Engineer: How does a binder hold a surface that mixes bulky aromatic rings with charged arginines? That is the problem at this site on the non-heme iron-containing ferritin of Lactobacillus.

The target sequence is: MEYPETKEKLNELVINLLHMHMIVRRHHWYMRGSQFLKFHPYLDDLMDELDDQIDGLAERLITIDGSPVATLREVVQLNKIPGEKGSWDFTNTQRLEKIISGYRYLDKLYEEALEASDKEGDYSTNDILTGFHTDLEKRLWMLTAELGQAPDIDA

The starting minibinder, 85 residues with three helices, is: GDEEEFARLLRELLALLARAEARMEAIYEDTDVSLESHSRAPERARAEFDREFRALFSRYLAVARRLGREVTEDDVFDAYVEMRQ

Structure prediction before any mutation:
């Protein structure tokens, strides 16, 4: 089997990206209150970016003779990002904090996939992962900056 | 009278929030649908909820004003959260 660790990490990314998309969509649905007009369409942008990553990584996995997860049942059973019931109860800050937490886990998975693809010499996968990893970290920075609108004296 | 109508409309608003929550969670718990179907159902559910909530809240607000009370949409959501706890 060529690139076995890379294939495993790509599938793990696809599973967790799909679950993160479900998490973001739940927050999008329940979101209300202060700054709704700003944050509601912002979550649409997050979902679009997650979709791009899912599509690109699943396509690459197929290209190298892997088999990405294909069912919602598998996503729900195999993901590692804690989900929770949607709720009217969460503030927008709490929702963004939960999204950030999931993105930090995805960032860790990207780093592991970069290590695996580098180790196995899958340079094309490594290049694809580098691009998406950069996109994810930029978004993570933007999300944390949005929450840091309080005094920034400890940064 | 207006006091009874005010209380009744609040109860209807709270029931609407409960039904919307249950509907949305049922959509996410249904793992036998496609990912595409799963993403479209929440959008339709939210649009239906928005229309129903606005209509009902408009009536609630009108009764509140006749009683000399100030109410906001957040007051209804906060009441729901408190009631559920």
């Amino acid at each position: 089997m060529e690139y076995p660790e890379t294939k495993e990490k790509l599938n793990e990314l696809v599973i967790n990206l799909l679950h993160m998309h479900m998490i973001v969509r739940r927050h999008h649905w329940y979101m209300r209150g202060s700054q709704f007009l700003k944050f509601h369409p912002y979550l649409d942008d997050l979902m679009d970016e997650l979709d791009d990553q899912i599509d690109g990584l699943a396509e690459r996995l197929i290209t190298i003779d892997g088999s990405p997860v294909a069912t919602l049942r598998e996503v729900v059973q195999l993901n590692k990002i804690p989900g929770e019931k949607g709720s009217w109860d969460f503030t927008n800050t709490q929702r963004l904090e939960k999204i950030i937490s999931g993105y930090r886990y995805l960032d860790k998975l990207y780093e592991e996939a970069l290590e695996a693809s580098d180790k196995e010499g899958d340079y094309s996968t490594n290049d694809i992962l580098t691009g998406f990893h950069t996109d994810l970290e930029k978004r993570l920075w933007m999300l944390t900056a949005e929450l840091g609108q309080a005094p920034d004296i400890d940064a | 009278g207006d006091e009874e109508e005010f209380a009744r409309l609040l109860r209807e608003l709270l029931a609407l929030l409960a039904r919307a929550e249950a509907r949305m969670e049922a959509i996410y718990e249904d793992t036998d649908v496609s990912l595409e179907s799963h993403s479209r159902a929440p959008e339709r559910a939210r649009a239906e909820f928005d229309r129903e909530f606005r209509a009902l809240f408009s009536r609630y607000l009108a009764v509140a004003r006749r009683l000399g009370r100030e109410v906001t949409e957040d007051d209804v959501f906060d009441a729901y959260v408190e009631m559920r706890q």

Analyst: Rings generally suit nonpolar neighbours, while arginines need polar partners or water. Every structure and change in binding here is a prediction, not a measurement.

Engineer: The first trial makes the binder mutations L17W and E21F in helix 1. Leu17 rests against target Trp88, and Glu21 grazes target Tyr30, Gly86 and Trp88. Indicate whether the pair raises, lowers or preserves binding.

Analyst: It lowers predicted binding sharply, so the start remains the working design. No reliable bound arrangement emerges. The larger rings may crowd target Trp88.

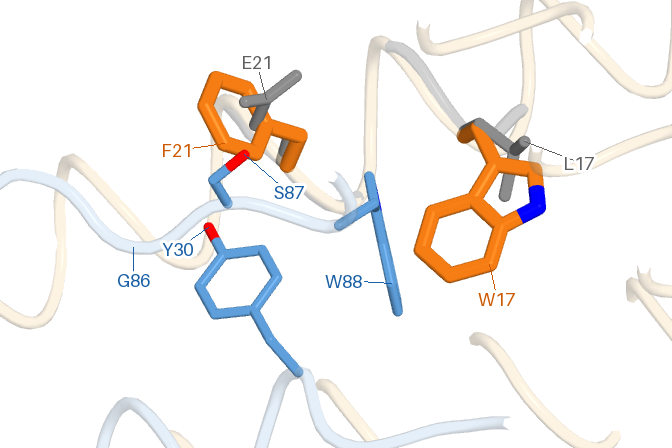
L17W and E21F laid onto the earlier pose near target Tyr30 and Trp88, with old side chains gray, new ones orange and target residues blue. Throughout, dashed lines are the polar contacts of just the one model drawn; the description keeps to bonds found in a majority of the models.

Engineer: In helix 2, Ser39 brushes target Arg25 and Pro42 lies against it. How does S39V with P42R compare with the working design in affinity?

Analyst: It is predicted to outperform it, and both mutations carry forward. Val39 has no stable target contact, and Arg42 sits against target Arg25 despite their like charges. Binder Tyr28 gains a hydrogen bond to the target's Met22 backbone, but binder Asp74 loses its salt bridge to target Arg32. These contacts don't readily explain the gain.

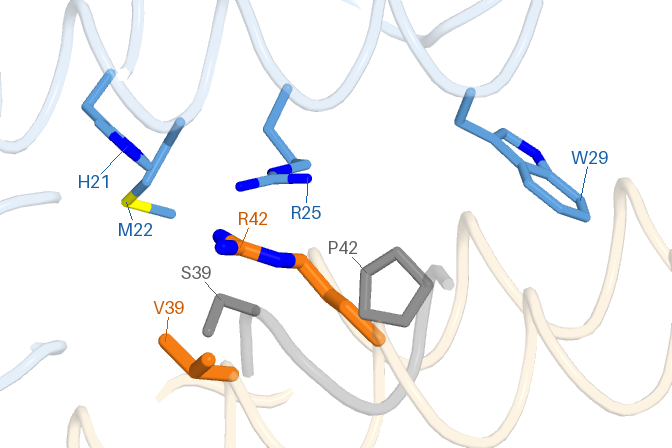
S39V and P42R near target Arg25 and Trp29.

Engineer: Judge Y28I with E73H. Tyr28 contacts target Met22 and Arg26 and hydrogen-bonds to their backbones, while Glu73 in helix 3 has no lasting target contact. Does binding drop?

Analyst: Yes, predicted binding drops steeply, with no dependable placement on the target. Losing the tyrosine is the likelier cause, though the mutations aren't separated.

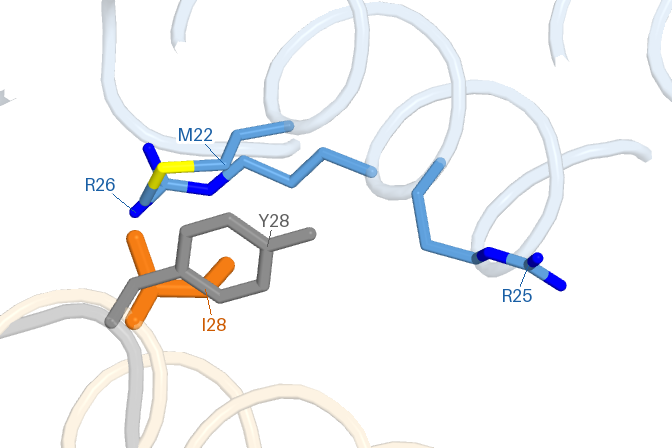
Y28I laid onto the earlier pose near target Met22, Arg25 and Arg26.

Engineer: Val33, in the binder's loop, skims target Leu72. Arg46 in helix 2 leans on target Trp29 and hydrogen-bonds to target His28 and His40. Is V33L with R46I an upgrade or a downgrade?

Analyst: A predicted downgrade. Leu33 stays peripheral, and Ile46 still meets target Trp29 but cannot hydrogen-bond to the histidines, which may account for the loss.

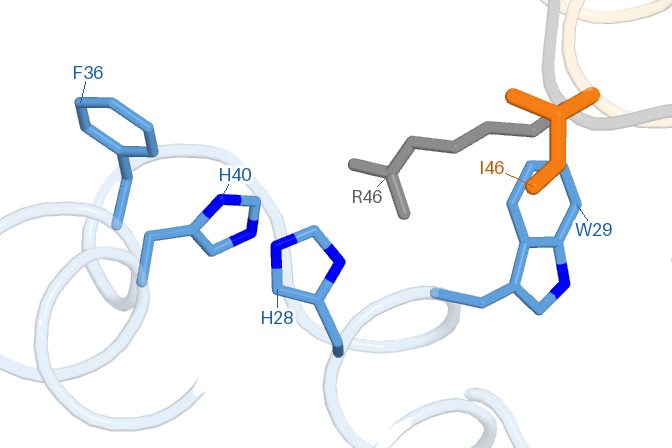
R46I near target His28, Trp29 and His40.

Engineer: Now pair V33L, at that same glancing contact, with F77M. Phe77 in helix 3 lies against target Arg32 and Trp88. Would binding be weaker or stronger?

Analyst: Much weaker, by prediction. Both new residues keep the old partners. A flat ring may suit arginine and tryptophan better than flexible methionine does, but V33L could contribute.

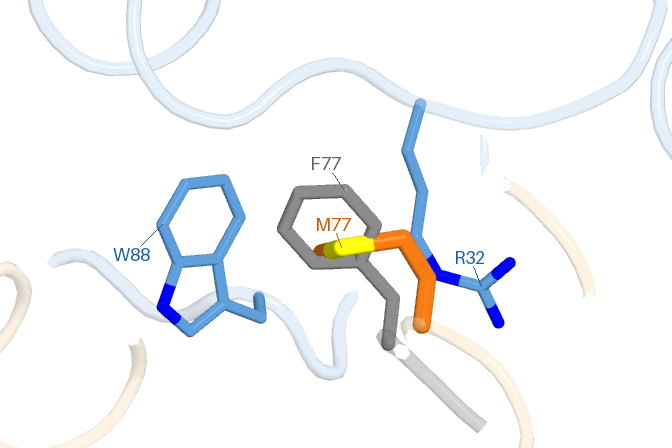
F77M near target Arg32 and Trp88.

Engineer: Binder Glu25 forms a salt bridge with target Arg26, hydrogen-bonds to target Tyr30 and the Gly86 backbone, and touches target Lys85. Binder Asp74 now hydrogen-bonds to the target's Ser34 backbone. Does E25F with D74N raise, lower or preserve binding?

Analyst: It lowers computed binding greatly, leaving no trustworthy model of the complex. Phenylalanine cannot replace the glutamate's polar bonds, a plausible cause, although D74N also removes a charge.

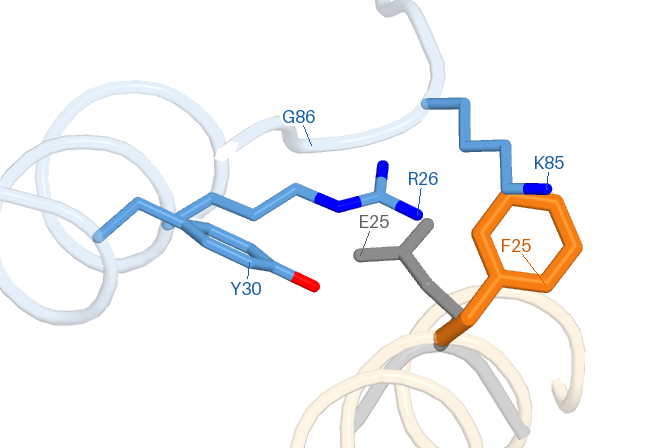
E25F laid onto the earlier pose near target Arg26, Tyr30, Lys85 and Gly86.

Engineer: Leu35 in helix 2 touches target Thr71 and Leu72, and binder Phe77 still meets target Arg32 and Trp88. How does L35M with F77H compare?

Analyst: It falls short of the working design in predicted affinity. Met35 adds contact with target Leu18, and His77 keeps the same neighbours. Its smaller, more polar ring may cover them less well.

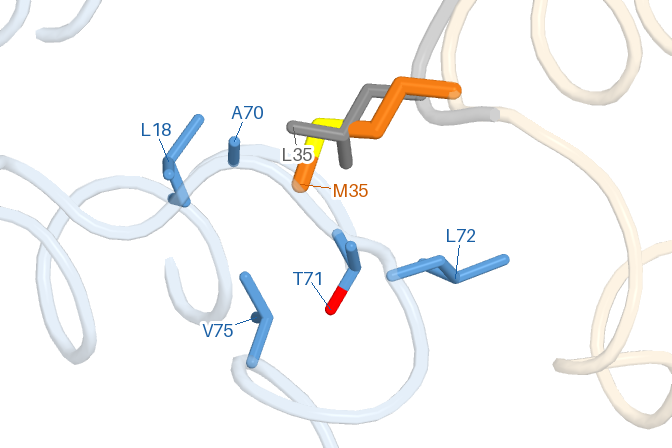
L35M near target Leu18, Thr71 and Leu72.

Engineer: Judge R42S with V81I. Arg42 sits against target Arg25, and Val81 in helix 3 against target Asp89. Does binding drop?

Analyst: No, predicted binding climbs substantially, and this becomes the working design. Both contacts persist, and the Ser42 backbone hydrogen-bonds to target Trp29. Binder Tyr28 trades its bonds to the target backbone for one to target His19, and binder Met24 reaches target Arg26. Relief of charge repulsion probably helps, though the larger Ile81 may share the credit.

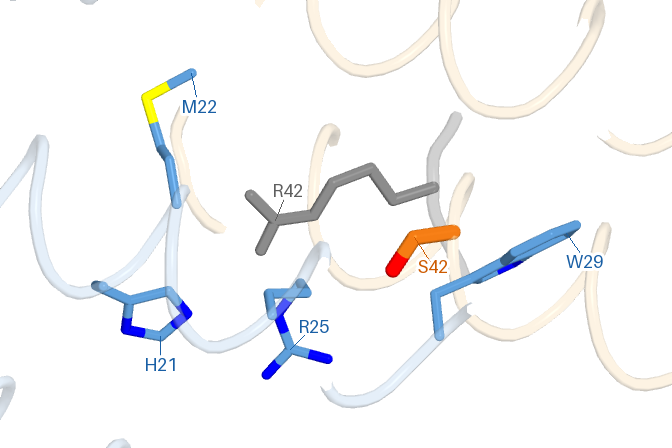
R42S near target Arg25 and Trp29.

Engineer: Binder Leu35 now rests on target His21, while binder His38 grazes target Met22, Arg25 and Leu72. Is L35F with H38F an upgrade or a downgrade?

Analyst: Neither; the prediction is a sideways move, and it isn't kept. Phe35 adds target Leu18 and Leu72, and Phe38 firms up the histidine's light contacts. However, binder Glu25 loses its bond to target Gly86, so gains and losses may cancel.

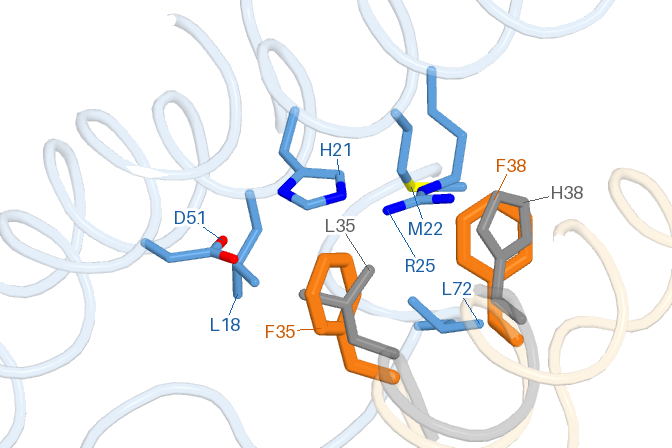
L35F and H38F near target Leu18, His21, Met22, Arg25 and Leu72.

Engineer: Binder Ala7 has no regular target partner, and Phe77 contacts target Arg32 and Trp88. Would A7E with F77Y bind weaker or stronger?

Analyst: Probably neither; computed binding is roughly equal, so the working design stands. Glu7 finds no partner, and Tyr77 keeps the phenylalanine's. The position seems to tolerate a hydroxyl on its ring.

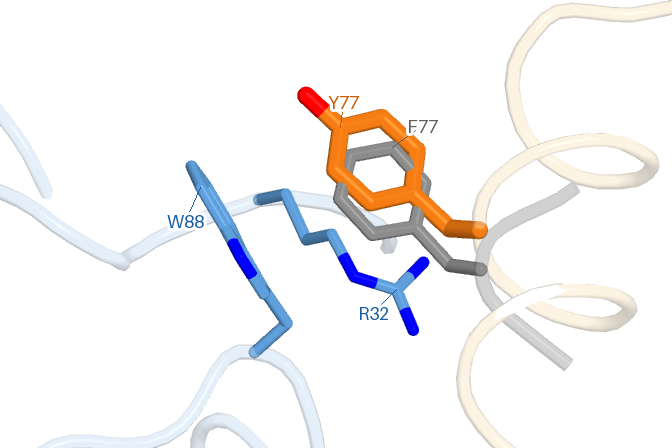
F77Y near target Arg32 and Trp88.

Engineer: Binder Val33 skims target Leu72, and binder Val39 now lies against target Arg25. Indicate whether V33M with V39E raises, lowers or preserves binding.

Analyst: It lowers predicted binding. Met33 remains marginal. Glu39 forms a salt bridge with target Arg25 but also approaches target Asp51, and that repulsion may offset the benefit. Binder Tyr28 loses its bond to target His19 too.

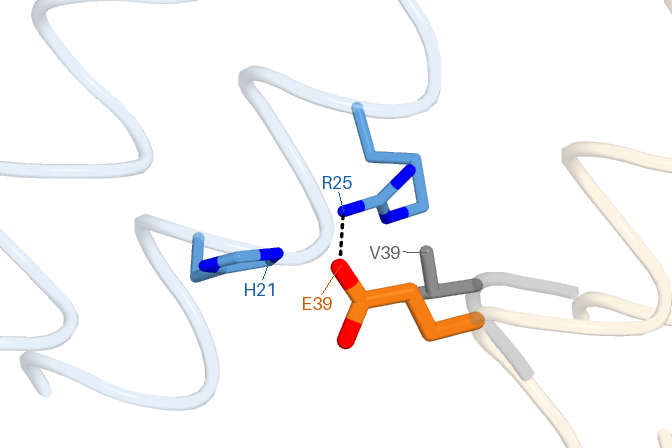
V39E near target His21 and Arg25.

Engineer: How does L35V with S42A compare with the working design? Leu35 touches target His21, and Ser42 meets target Arg25 while its backbone bonds to target Trp29.

Analyst: It is predicted to fall far short. Ala42 preserves the serine's contacts, Val35 shifts to target Leu18, and binder Tyr28 loses target His19. The shorter valine may reseat the helix, but the contacts hardly explain so large a loss.

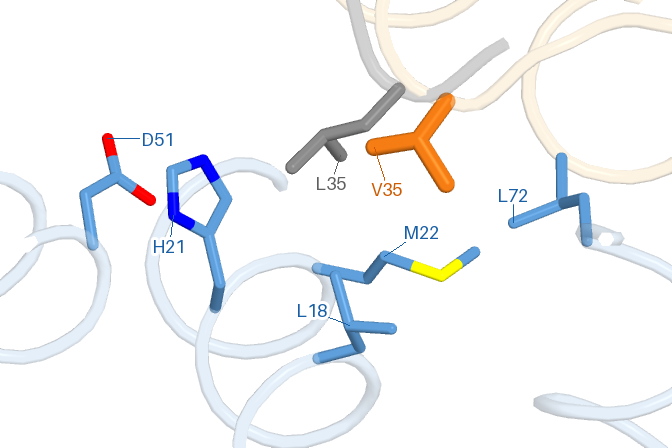
L35V near target Leu18, His21 and Leu72.

Engineer: Judge E25L with L35V. Glu25 bonds to target Arg26, Tyr30 and Gly86, and Leu35 rests on target His21. Does binding drop?

Analyst: Yes, modelled binding drops. Leu25 gives up those bonds and only touches target Lys85, while Val35 meets target Met22 and Leu72. The missing carboxylate is a likely factor, though L35V also appeared in the previous loss.

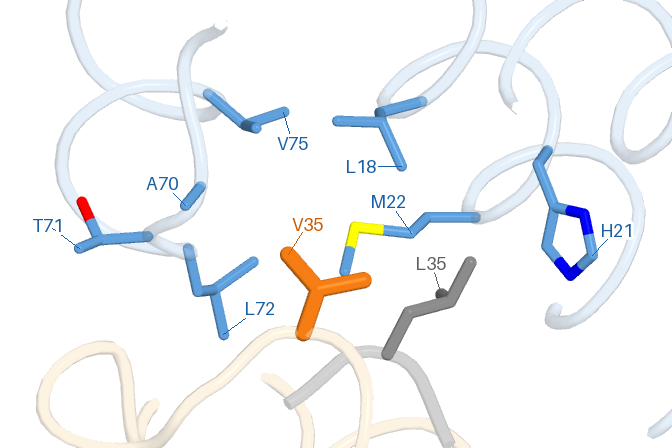
L35V near target His21, Met22 and Leu72.

Engineer: Binder Tyr28 hydrogen-bonds to target His19 and lies along target Met22 and Arg26. Binder Asp74 again has a salt bridge with target Arg32. Is Y28I with D74Y an upgrade or a downgrade?

Analyst: A large predicted downgrade. Ile28 retains only target Arg26, and Tyr74 exchanges the salt bridge for hydrogen bonds to the target's Gly33 and Ser34 backbone. Binder Glu25 also loses its salt bridge. The new bonds apparently cannot compensate.

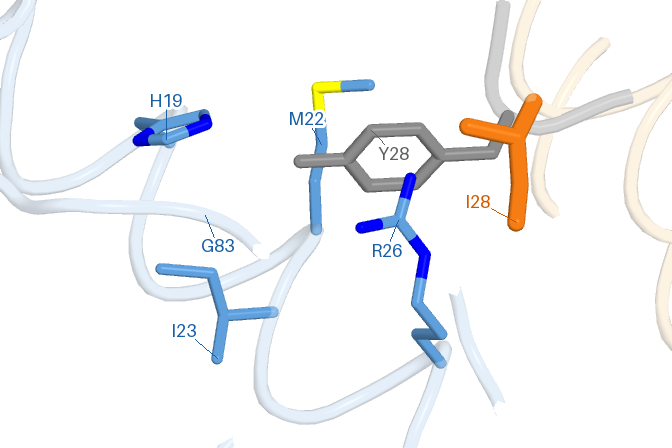
Y28I near target His19, Met22 and Arg26.

Engineer: Binder Arg46 now rests on target Trp29 and bonds to its backbone, while binder Arg84 has no consistent contact. Would R46Y with R84T bind weaker or stronger?

Analyst: Probably neither; the prediction is roughly equal, and the pair isn't adopted. Tyr46 contacts target Trp29 and hydrogen-bonds to target His40, perhaps replacing the arginine's polar link. Thr84 stays uninvolved.

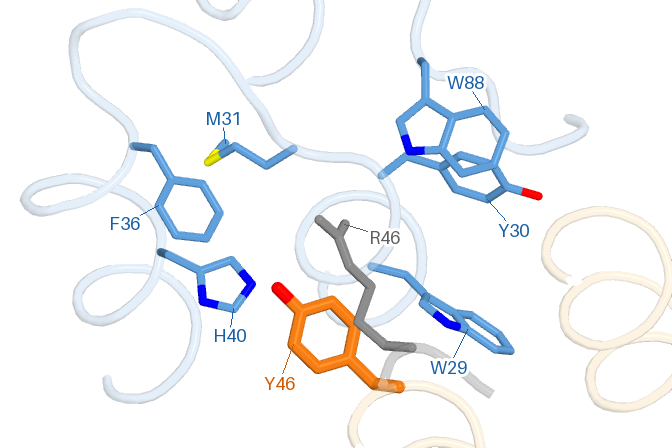
R46Y near target Trp29, Phe36 and His40.

Engineer: Take R46F with D74W, replacing the arginine at target Trp29 and the aspartate paired with target Arg32. Does that raise, lower or preserve binding?

Analyst: It lowers expected binding considerably. Phe46 touches target Trp29, Phe36 and His40, and Trp74 touches target Arg32 and Gly33. The hydrogen bond and salt bridge are gone, suggesting that broader packing is a poor substitute here.

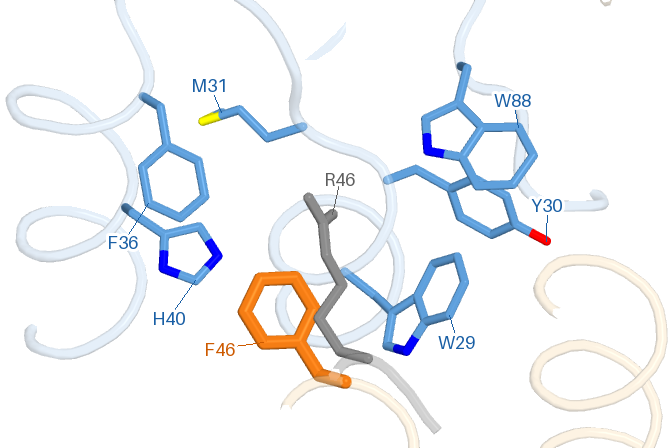
R46F near target Trp29, Phe36 and His40.

Engineer: How does E25A with L35I compare? Glu25 has its polar links to target Arg26, Tyr30 and Gly86, and Leu35 its contact with target His21.

Analyst: Its predicted affinity falls far below the working design's. Ile35 reaches target Leu18, Thr71 and Leu72, but Ala25 merely brushes target Tyr30. Binder Leu17, Glu21 and Met24 also lose contacts, so the glutamate may help seat helix 1.

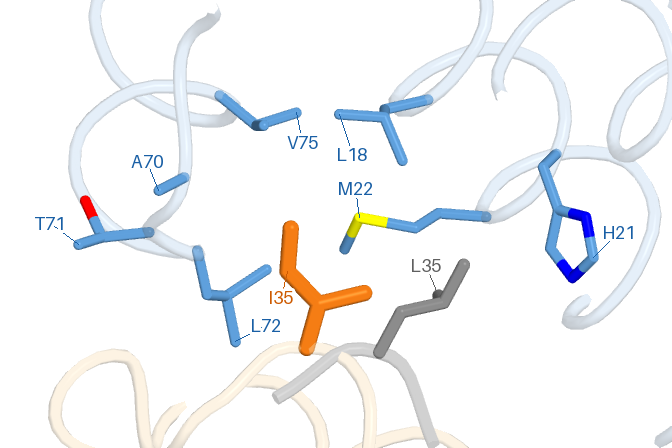
L35I near target Leu18, Thr71 and Leu72.

Engineer: Judge Y28Q with V33I. Tyr28 engages target His19, Met22 and Arg26, and Val33 grazes target Leu72. Does binding drop?

Analyst: Yes, it is predicted to drop. Ile33 stays peripheral, Gln28 keeps only target Arg26, and binder Glu25 loses its bonds to target Arg26 and Tyr30. Polarity without the ring seems insufficient at position 28.

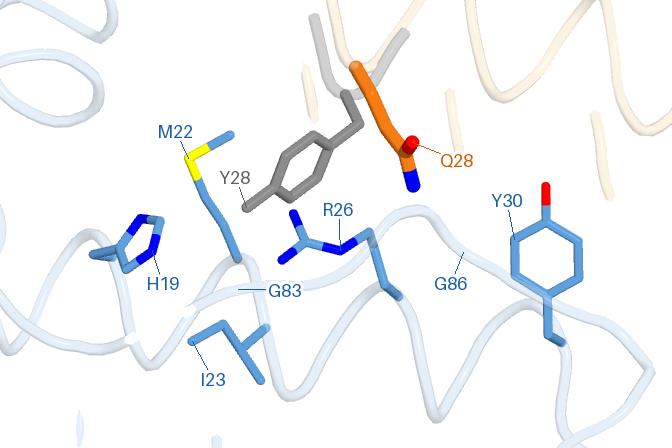
Y28Q near target His19, Met22, Arg26 and Tyr30.

Engineer: Binder Leu17 lies against target Trp88, and its backbone bonds to it. Binder Ser42 touches target Arg25, with its backbone bonded to target Trp29. Is L17V with S42L an upgrade or a downgrade?

Analyst: A computed downgrade. Val17 still touches target Trp88 but loses the hydrogen bond. Leu42 adds packing against target Trp29, while binder Glu25 loses its bond to target Gly86. Either change in size could shift the fit.

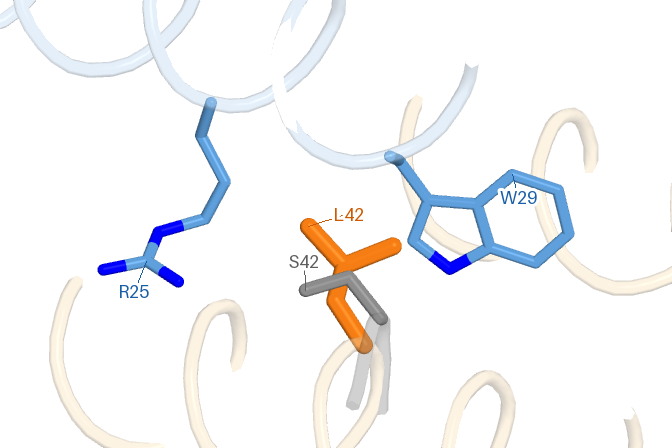
S42L near target Arg25 and Trp29.

Engineer: Which design is best overall?

Analyst: The one carrying S39V, P42S and V81I. It is predicted to bind far better than the start, and its interface is modelled with confidence.

Its sequence is: GDEEEFARLLRELLALLARAEARMEAIYEDTDVSLESHVRASERARAEFDREFRALFSRYLAVARRLGREVTEDDVFDAYIEMRQ

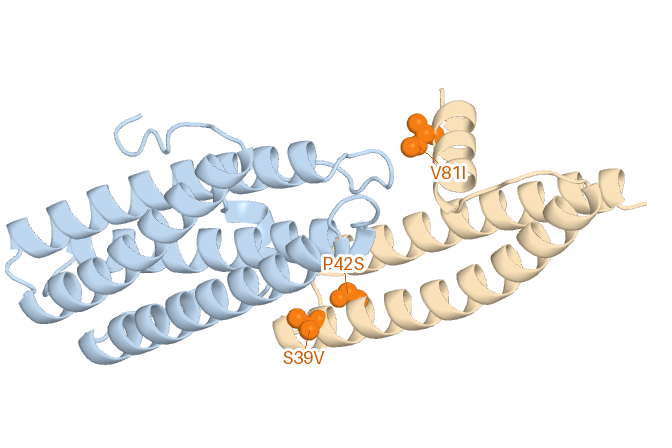
The whole final complex, with the target pale blue, the binder pale orange and side chains that differ from the start as orange spheres.

Engineer: What does this target want from a binder?

Analyst: On the binder's helix 1, the predictions favor a carboxylate at 25 for target Arg26, Tyr30 and Gly86, and tyrosine at 28 for target His19, Met22 and Arg26. Binder Leu17, Met24, Ala45, Phe49 and Tyr80 cover the target's Trp29 and Trp88, with phenylalanine or tyrosine preferred at binder position 77. Binder Asp32, Glu43 and Asp74 pair with target Arg73, Arg25 and Arg32, respectively.

Elsewhere on the binder, they favor serine at 42 together with isoleucine at 81, valine at 39, leucine or phenylalanine at 35, and a residue at 46 that both packs and hydrogen-bonds, such as arginine or tyrosine. They disfavor trading polar anchors for nonpolar side chains, removing the rings at 28 or 77, and enlarging 17 and 21 together. Since the mutations come in pairs, each single-position preference remains an inference.